The surface this nanobody covered was mostly helical, with exposed aromatic side chains bordered by charged ones. It belongs to a heme biosynthesis enzyme from Cytophagales, and the sequence may represent just one domain.

Target: MNSDRIKLLEQYITDDPDDPFNHYALGLELSKTDKPKAKKIFDDLISKKPEYVPTYYQAALVCLELSLTEQAVVIINQGIIKAKEQTNLKAANELRSLLDELE

Starting nanobody: QVQLVESGGGLVQAGGSLRLSCAASGRTSSIAIMGWFRQAPGKERESVAAIRWSSGSTHYADSVKGRFTISRDNSKNTVYLQMNSLKPEDTAVYYCAALTLDSSAYGQVYMYWGQGTQVTVSS

Computed backbone of the complex, before any changes:
Amino acid sequence: MNSDRIKLLEQYITDDPDDPFNHYALGLELSKTDKPKAKKIFDDLISKKPEYVPTYYQAALVCLELSLTEQAVVIINQGIIKAKEQTNLKAANELRSLLDELE
Amino acid sequence: QVQLVESGGGLVQAGGSLRLSCAASGRTSSIAIMGWFRQAPGKERESVAAIRWSSGSTHYADSVKGRFTISRDNSKNTVYLQMNSLKPEDTAVYYCAALTLDSSAYGQVYMYWGQGTQVTVSS
């Protein structure tokens, strides 16, 4: 557990609640110890900041770890669309690879 | 792989000023946040100030607001901490830190630390 990282991110979220990086980084840290809380953070990010491509891969992994495979597939497909819209073909291919493992 | 090198620490009288610098090298394009932590003897390390690399948005601990100012020079991958109106309570080792986000869809976040620089404020 990296308490310095968590403390910094929580303080930054208070000061800049609209920056997706701070929420994403906190969700990623929590995904190691509190998957339901991480899922909530990632779901909120997808809803409020759907263009923030980093969210999708890690949100899908949390869903898979919670045995929510249908949700993971939906999230991966959403992420592929957003990555392609931004010409981020590397991210789209990495998401496609994860999707292929599920099909 | 980011390396951070601090400078600017030293001994100063209460009420005085110091300016800390932290230069980042290595894979600096991945830097998302840079900032400063401090640790006084026998105390937990605490966040002091941080700056969001993309927006320039800043954060300060309550104990330093109005006295310390964080700034950056993106062309040199360097952050500065201007410390004014220093108090004996500000005595600590100050550490530069960076949070990075890799560019892959995997989206890993790493935290890197400098070696620390001593700031001593005498009464």

All structures and outcomes here were computed, with each effect judged by comparing predicted interfaces, and none was measured. Numbering is sequential along each chain and follows no antibody scheme. Replacements are always in the binder.

## Position 106

The first mutant changed Y to P at position 106 in CDR3, where tyrosine lay against target Y57 and E94 and made a backbone hydrogen bond to Q58. Predicted affinity was lower. Proline kept Y57 and Q58 but lost E94, and neighbouring binder A105 let go of target A91 and E94, perhaps because the rigid ring shifted the loop.

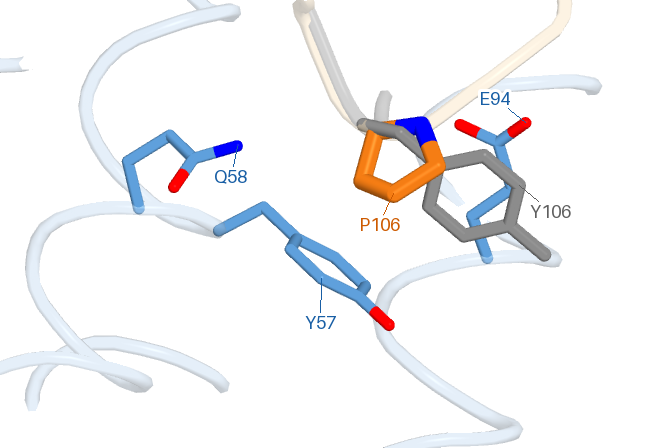
Y to P at position 106 beside target Y57, Q58 and E94, with the old side chain gray, the new one orange and target residues blue. In every panel, a dashed line is a polar contact in that particular model; the description keeps to bonds found in a majority of the models.

## Position 32

Next came A to L at position 32, a CDR1 residue touching target F21. Predicted binding was much weaker. Leucine still reached F21, but binder R52 lost that ring and V109 lost target A25. The extra bulk probably crowded the packing around F21.

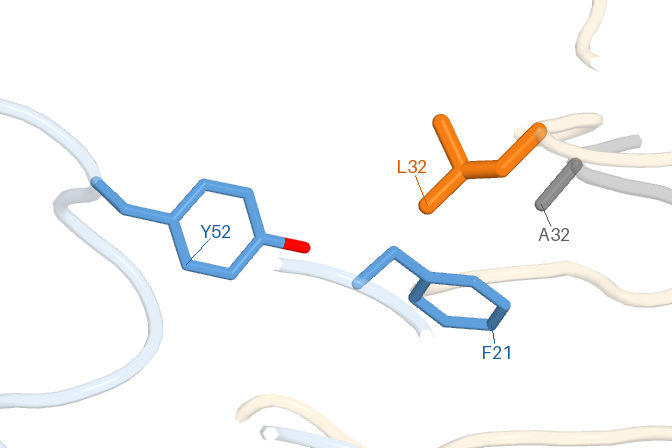
A to L at position 32, with target F21 and Y52.

## Positions 57 and 106

This mutant combined S to R at position 57 in CDR2 with Y to R at position 106. The serine's backbone had bonded to target Y12, while the tyrosine met target Y57, Q58 and E94. Predicted affinity was higher, making this the best design so far. Binder R57 added a salt bridge to target D16, and R106 gave up E94 but gained a backbone bond to Y24. Positive charge plausibly suited this acidic surface, though either arginine could account for the gain.

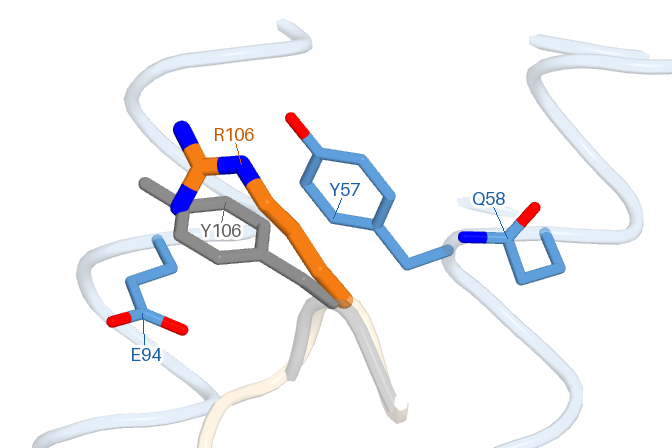
Y to R at position 106, with target Y57, Q58 and E94.

## Positions 32, 101 and 109

The replacements were A to W at position 32, L to A at 101 and V to T at 109. All the original residues touched target F21, with L101 also reaching Y24, and V109 reaching R5, Y24, A25 and L28. The mutant was far less likely to bind, by the model. It could not be placed reliably, so any explanation is a guess: crowding at 32, lost hydrophobic surface in CDR3, or both.

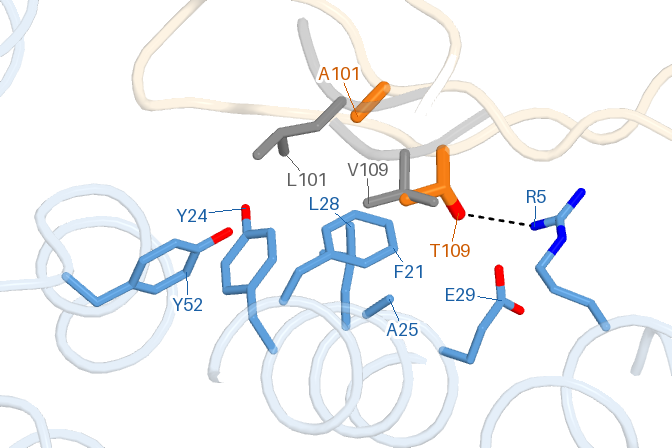
V to T at position 109 and L to A at 101, with target residues including F21, Y24 and L28.

## Positions 101, 110 and 111

Here CDR3 took L to I at position 101, Y to D at 110 and M to E at 111. The leucine had covered target F21 and Y24, the tyrosine grazed target R5, and the methionine rested against it. Predicted binding was stronger, and all these replacements were carried forward. I101 extended to target P54, D110 stayed marginal, and E111 formed a salt bridge with R5. Those additions may have outweighed the loss of framework contacts with target D4 and of binder A50's backbone bond to Y12.

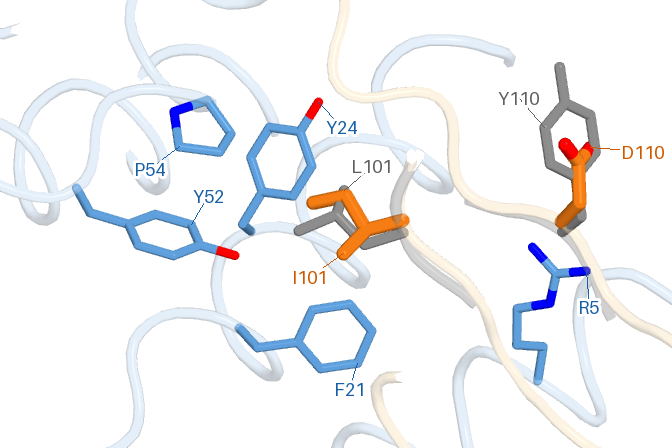
L to I at position 101 and Y to D at 110, with target residues including R5, F21, Y24 and P54.

## Positions 52, 105 and 107

This mutant carried R to Y at position 52, A to S at 105 and G to Y at 107. The arginine had paired with target D19 and touched F21, the alanine nestled among target Y57, A91 and E94, and the glycine's backbone bonded to Y24. Predicted affinity was much lower. Binder Y52 met only target N22, and S105 had no stable partner. Y107 added packing with target Y24 and P54, but R106 lost its bond to Y24, suggesting a displaced loop on top of the missing salt bridge.

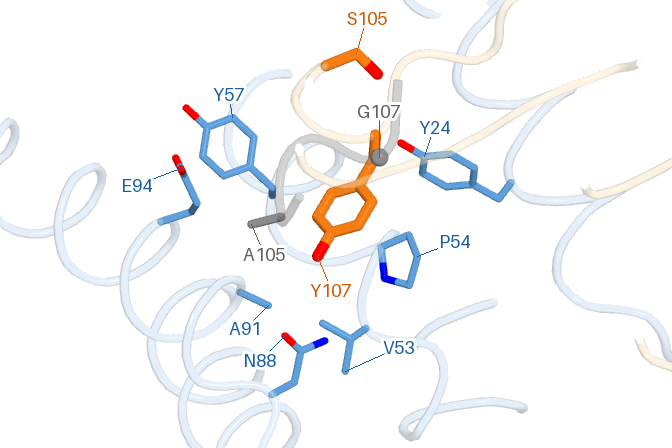
G to Y at position 107 and A to S at 105, with target residues including Y24, P54, Y57 and E94.

## Positions 33 and 99

I to V at position 33 was paired with L to G at 99. Both original residues touched target F21, and the isoleucine also touched Y12. By the model, the mutant was much less likely to bind. Valine no longer reached Y12 and glycine hardly met F21, so the shorter residues probably left the aromatic patch underfilled.

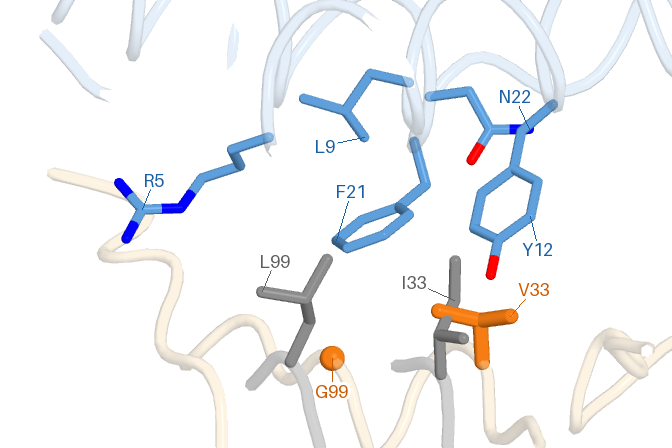
I to V at position 33 and L to G at 99, with target residues including Y12 and F21.

## Positions 99, 105 and 111

The replacements were L to I at position 99, A to G at 105 and E to Q at 111. These residues had held, respectively, target F21, the Y57/A91/E94 patch and R5. Predicted binding was weaker. I99 kept F21 and added R5, but G105 only brushed its patch and Q111 touched R5 without a salt bridge. Losing the methyl group or the charge could explain the decline.

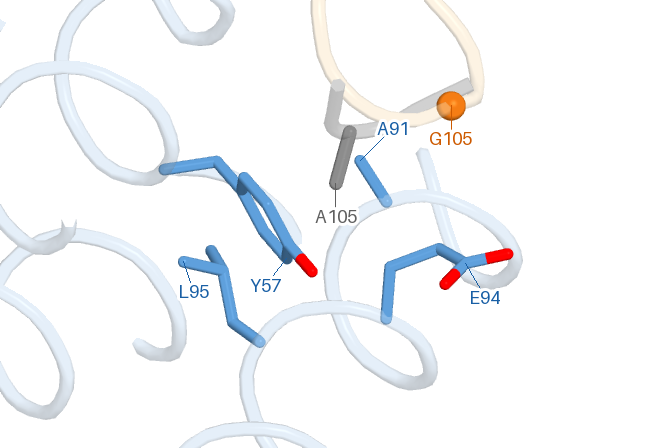
A to G at position 105, with target Y57, A91, E94 and L95.

## Positions 57, 101 and 107

Next were R to K at position 57, I to M at 101 and G to V at 107. The arginine had paired with target D16, the isoleucine covered F21, Y24 and P54, and the glycine bonded to Y24. Predicted affinity was far lower. Lysine preserved the salt bridge, which points toward CDR3. There V107 pressed against target Y24 and P54, while M101 lost Y24 and R106 lost its backbone bonds to Y24 and Q58.

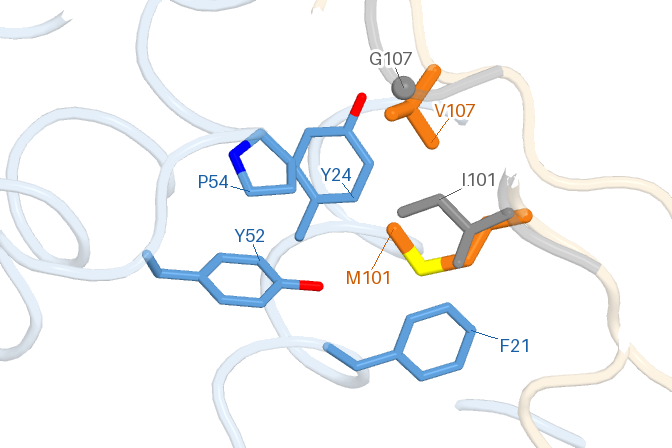
I to M at position 101 and G to V at 107, with target F21, Y24, Y52 and P54.

## Positions 104 and 107

This mutant joined S to G at position 104, which skimmed target E94, with G to L at 107, the backbone partner of target Y24. It was far less likely to bind, by the model, and no trustworthy complex emerged. Given the earlier tyrosine and valine, a side chain at 107 was the likelier problem, although it was never tested alone.

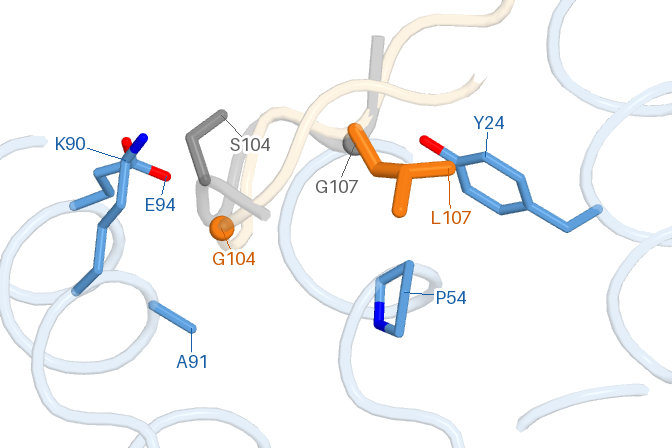
G to L at position 107 and S to G at 104, with target residues including Y24, P54 and E94.

## Positions 57, 99 and 104

R to L at position 57 came with L to A at 99 and S to N at 104. The old residues had paired with target D16, leaned on F21 and grazed E94, respectively. Predicted binding was much weaker. N104 gained target N88 and K90, but L57 could not form the salt bridge, binder R52 left F21, and A105 left target Y57 and A91. The new peripheral contacts apparently could not compensate.

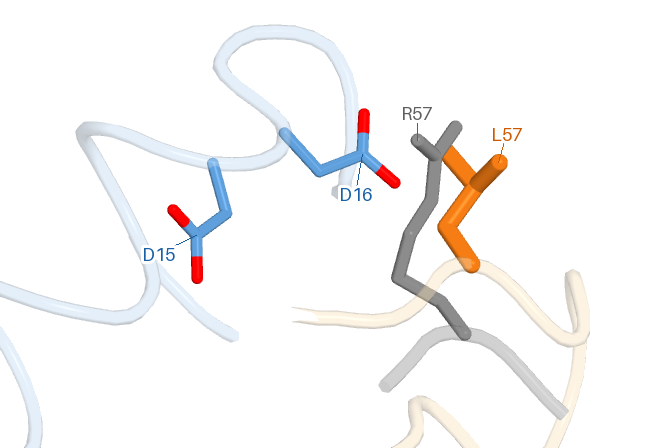
R to L at position 57, with target D15 and D16.

## Positions 57 and 106 again

The replacements were R to S at position 57, the partner of target D16, and R to P at 106, which bonded to target Y24, Y57 and Q58. Predicted affinity was much lower. Serine scarcely reached D16, and binder R52 picked up that charge while leaving F21. Proline lost the hydrogen bond to target Y57. The result fitted a contribution from the arginines without separating them.

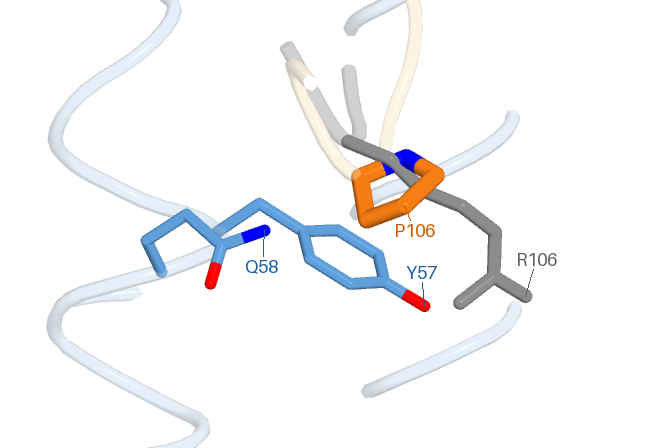
R to P at position 106, with target Y57 and Q58.

## Positions 57, 103 and 111

This mutant had R to S at position 57, S to E at 103 and E to M at 111. R57 and E111 had formed salt bridges with target D16 and R5, while S103 lay at the fringe near N88 and K90. The model made it less likely to bind. S57 hydrogen-bonded to target Y12 and D16, M111 rested on R5, and E103 found no lasting partner. Framework contacts with target D4 returned, but seemingly counted for less than the lost salt bridges.

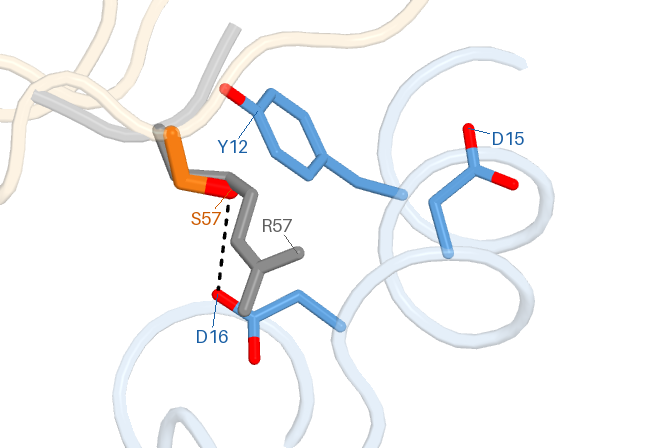
R to S at position 57, with target Y12, D15 and D16.

## Positions 52 and 104

Here R to W at position 52 accompanied S to K at 104. The arginine had engaged target D19 and F21, and the serine was just within reach of E94. Predicted binding was weaker. Tryptophan met target Y12 and hydrogen-bonded to D19 and N22, while lysine remained peripheral. As with tyrosine at 52, the salt bridge and F21 contact disappeared, which was the probable cost.

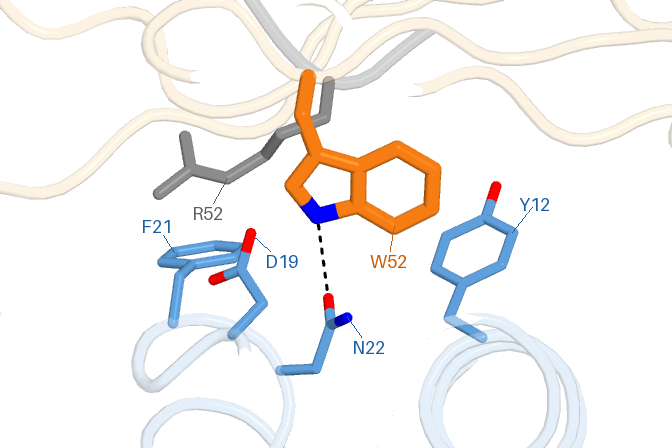
R to W at position 52, with target Y12, D19, F21 and N22.

## Position 33

This mutant changed only I to Y at position 33, where isoleucine sat against target Y12 and F21. Predicted affinity was higher, and it became the best design so far. Tyrosine kept both contacts and added packing and a hydrogen bond with target N22. Its ring likely filled the patch that valine had failed to span, with a hydroxyl suited to the polar edge.

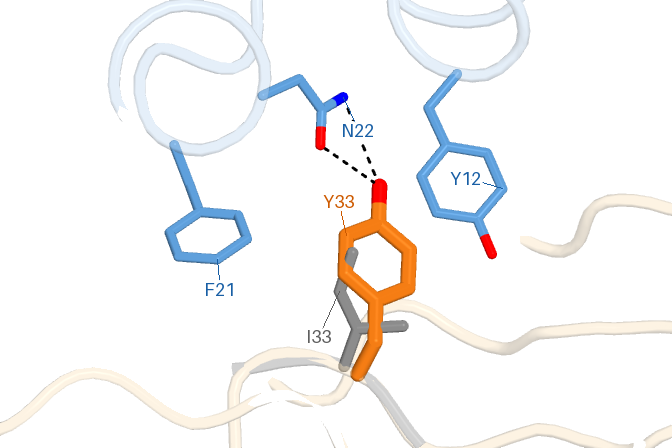
I to Y at position 33, with target Y12, F21 and N22.

## Positions 32, 104 and 111

The replacements were A to Y at position 32, S to K at 104 and E to N at 111. The old residues had touched target F21, skimmed E94 and paired with R5, respectively. Predicted binding was far weaker. Y32 hydrogen-bonded to target D19, but binder R52 lost F21, as it had with leucine at 32. K104 stayed marginal, and N111 offered R5 only a neutral hydrogen bond. Crowding and lost charge may both have contributed.

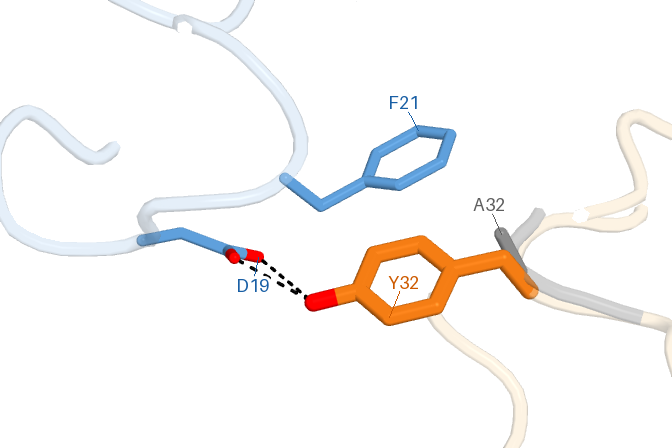
A to Y at position 32, with target D19 and F21.

## What the target wants

The best design overall was the mutant that introduced Y33, and it also carried R57, I101, R106, D110 and E111. Its modelled interface was confident, and its predicted affinity was far higher than at the start.

Final nanobody: QVQLVESGGGLVQAGGSLRLSCAASGRTSSIAYMGWFRQAPGKERESVAAIRWSSGRTHYADSVKGRFTISRDNSKNTVYLQMNSLKPEDTAVYYCAALTIDSSARGQVDEYWGQGTQVTVSS

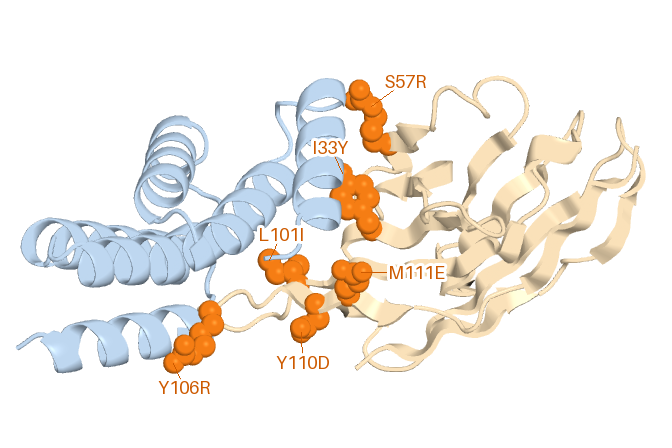
The final complex, with the target pale blue, the binder pale orange and side chains that differ from the start as orange spheres.

The predictions favor close hydrophobic packing over target Y12, F21 and Y24, supplied by binder Y33, L99, I101 and V109. Tyrosine at 33, which also bonds to target N22, was the only gain traced to a single replacement. Around this core they favor complementary charges: binder R52 for target D19, R57 for D16 and E111 for R5. In CDR3, they favor A105 against target Y57, A91 and E94, and R106 bonding to target Y24, Y57 and Q58.

They argue against anything larger than alanine at 32 and against proline at 106, both tested alone. Evidence from combined replacements also discourages a side chain at 107, a shorter residue at 99 and the loss of those salt bridges. Extra contacts did not help predicted binding when they came at the expense of the packing on target F21 or the backbone bonds to target Y24.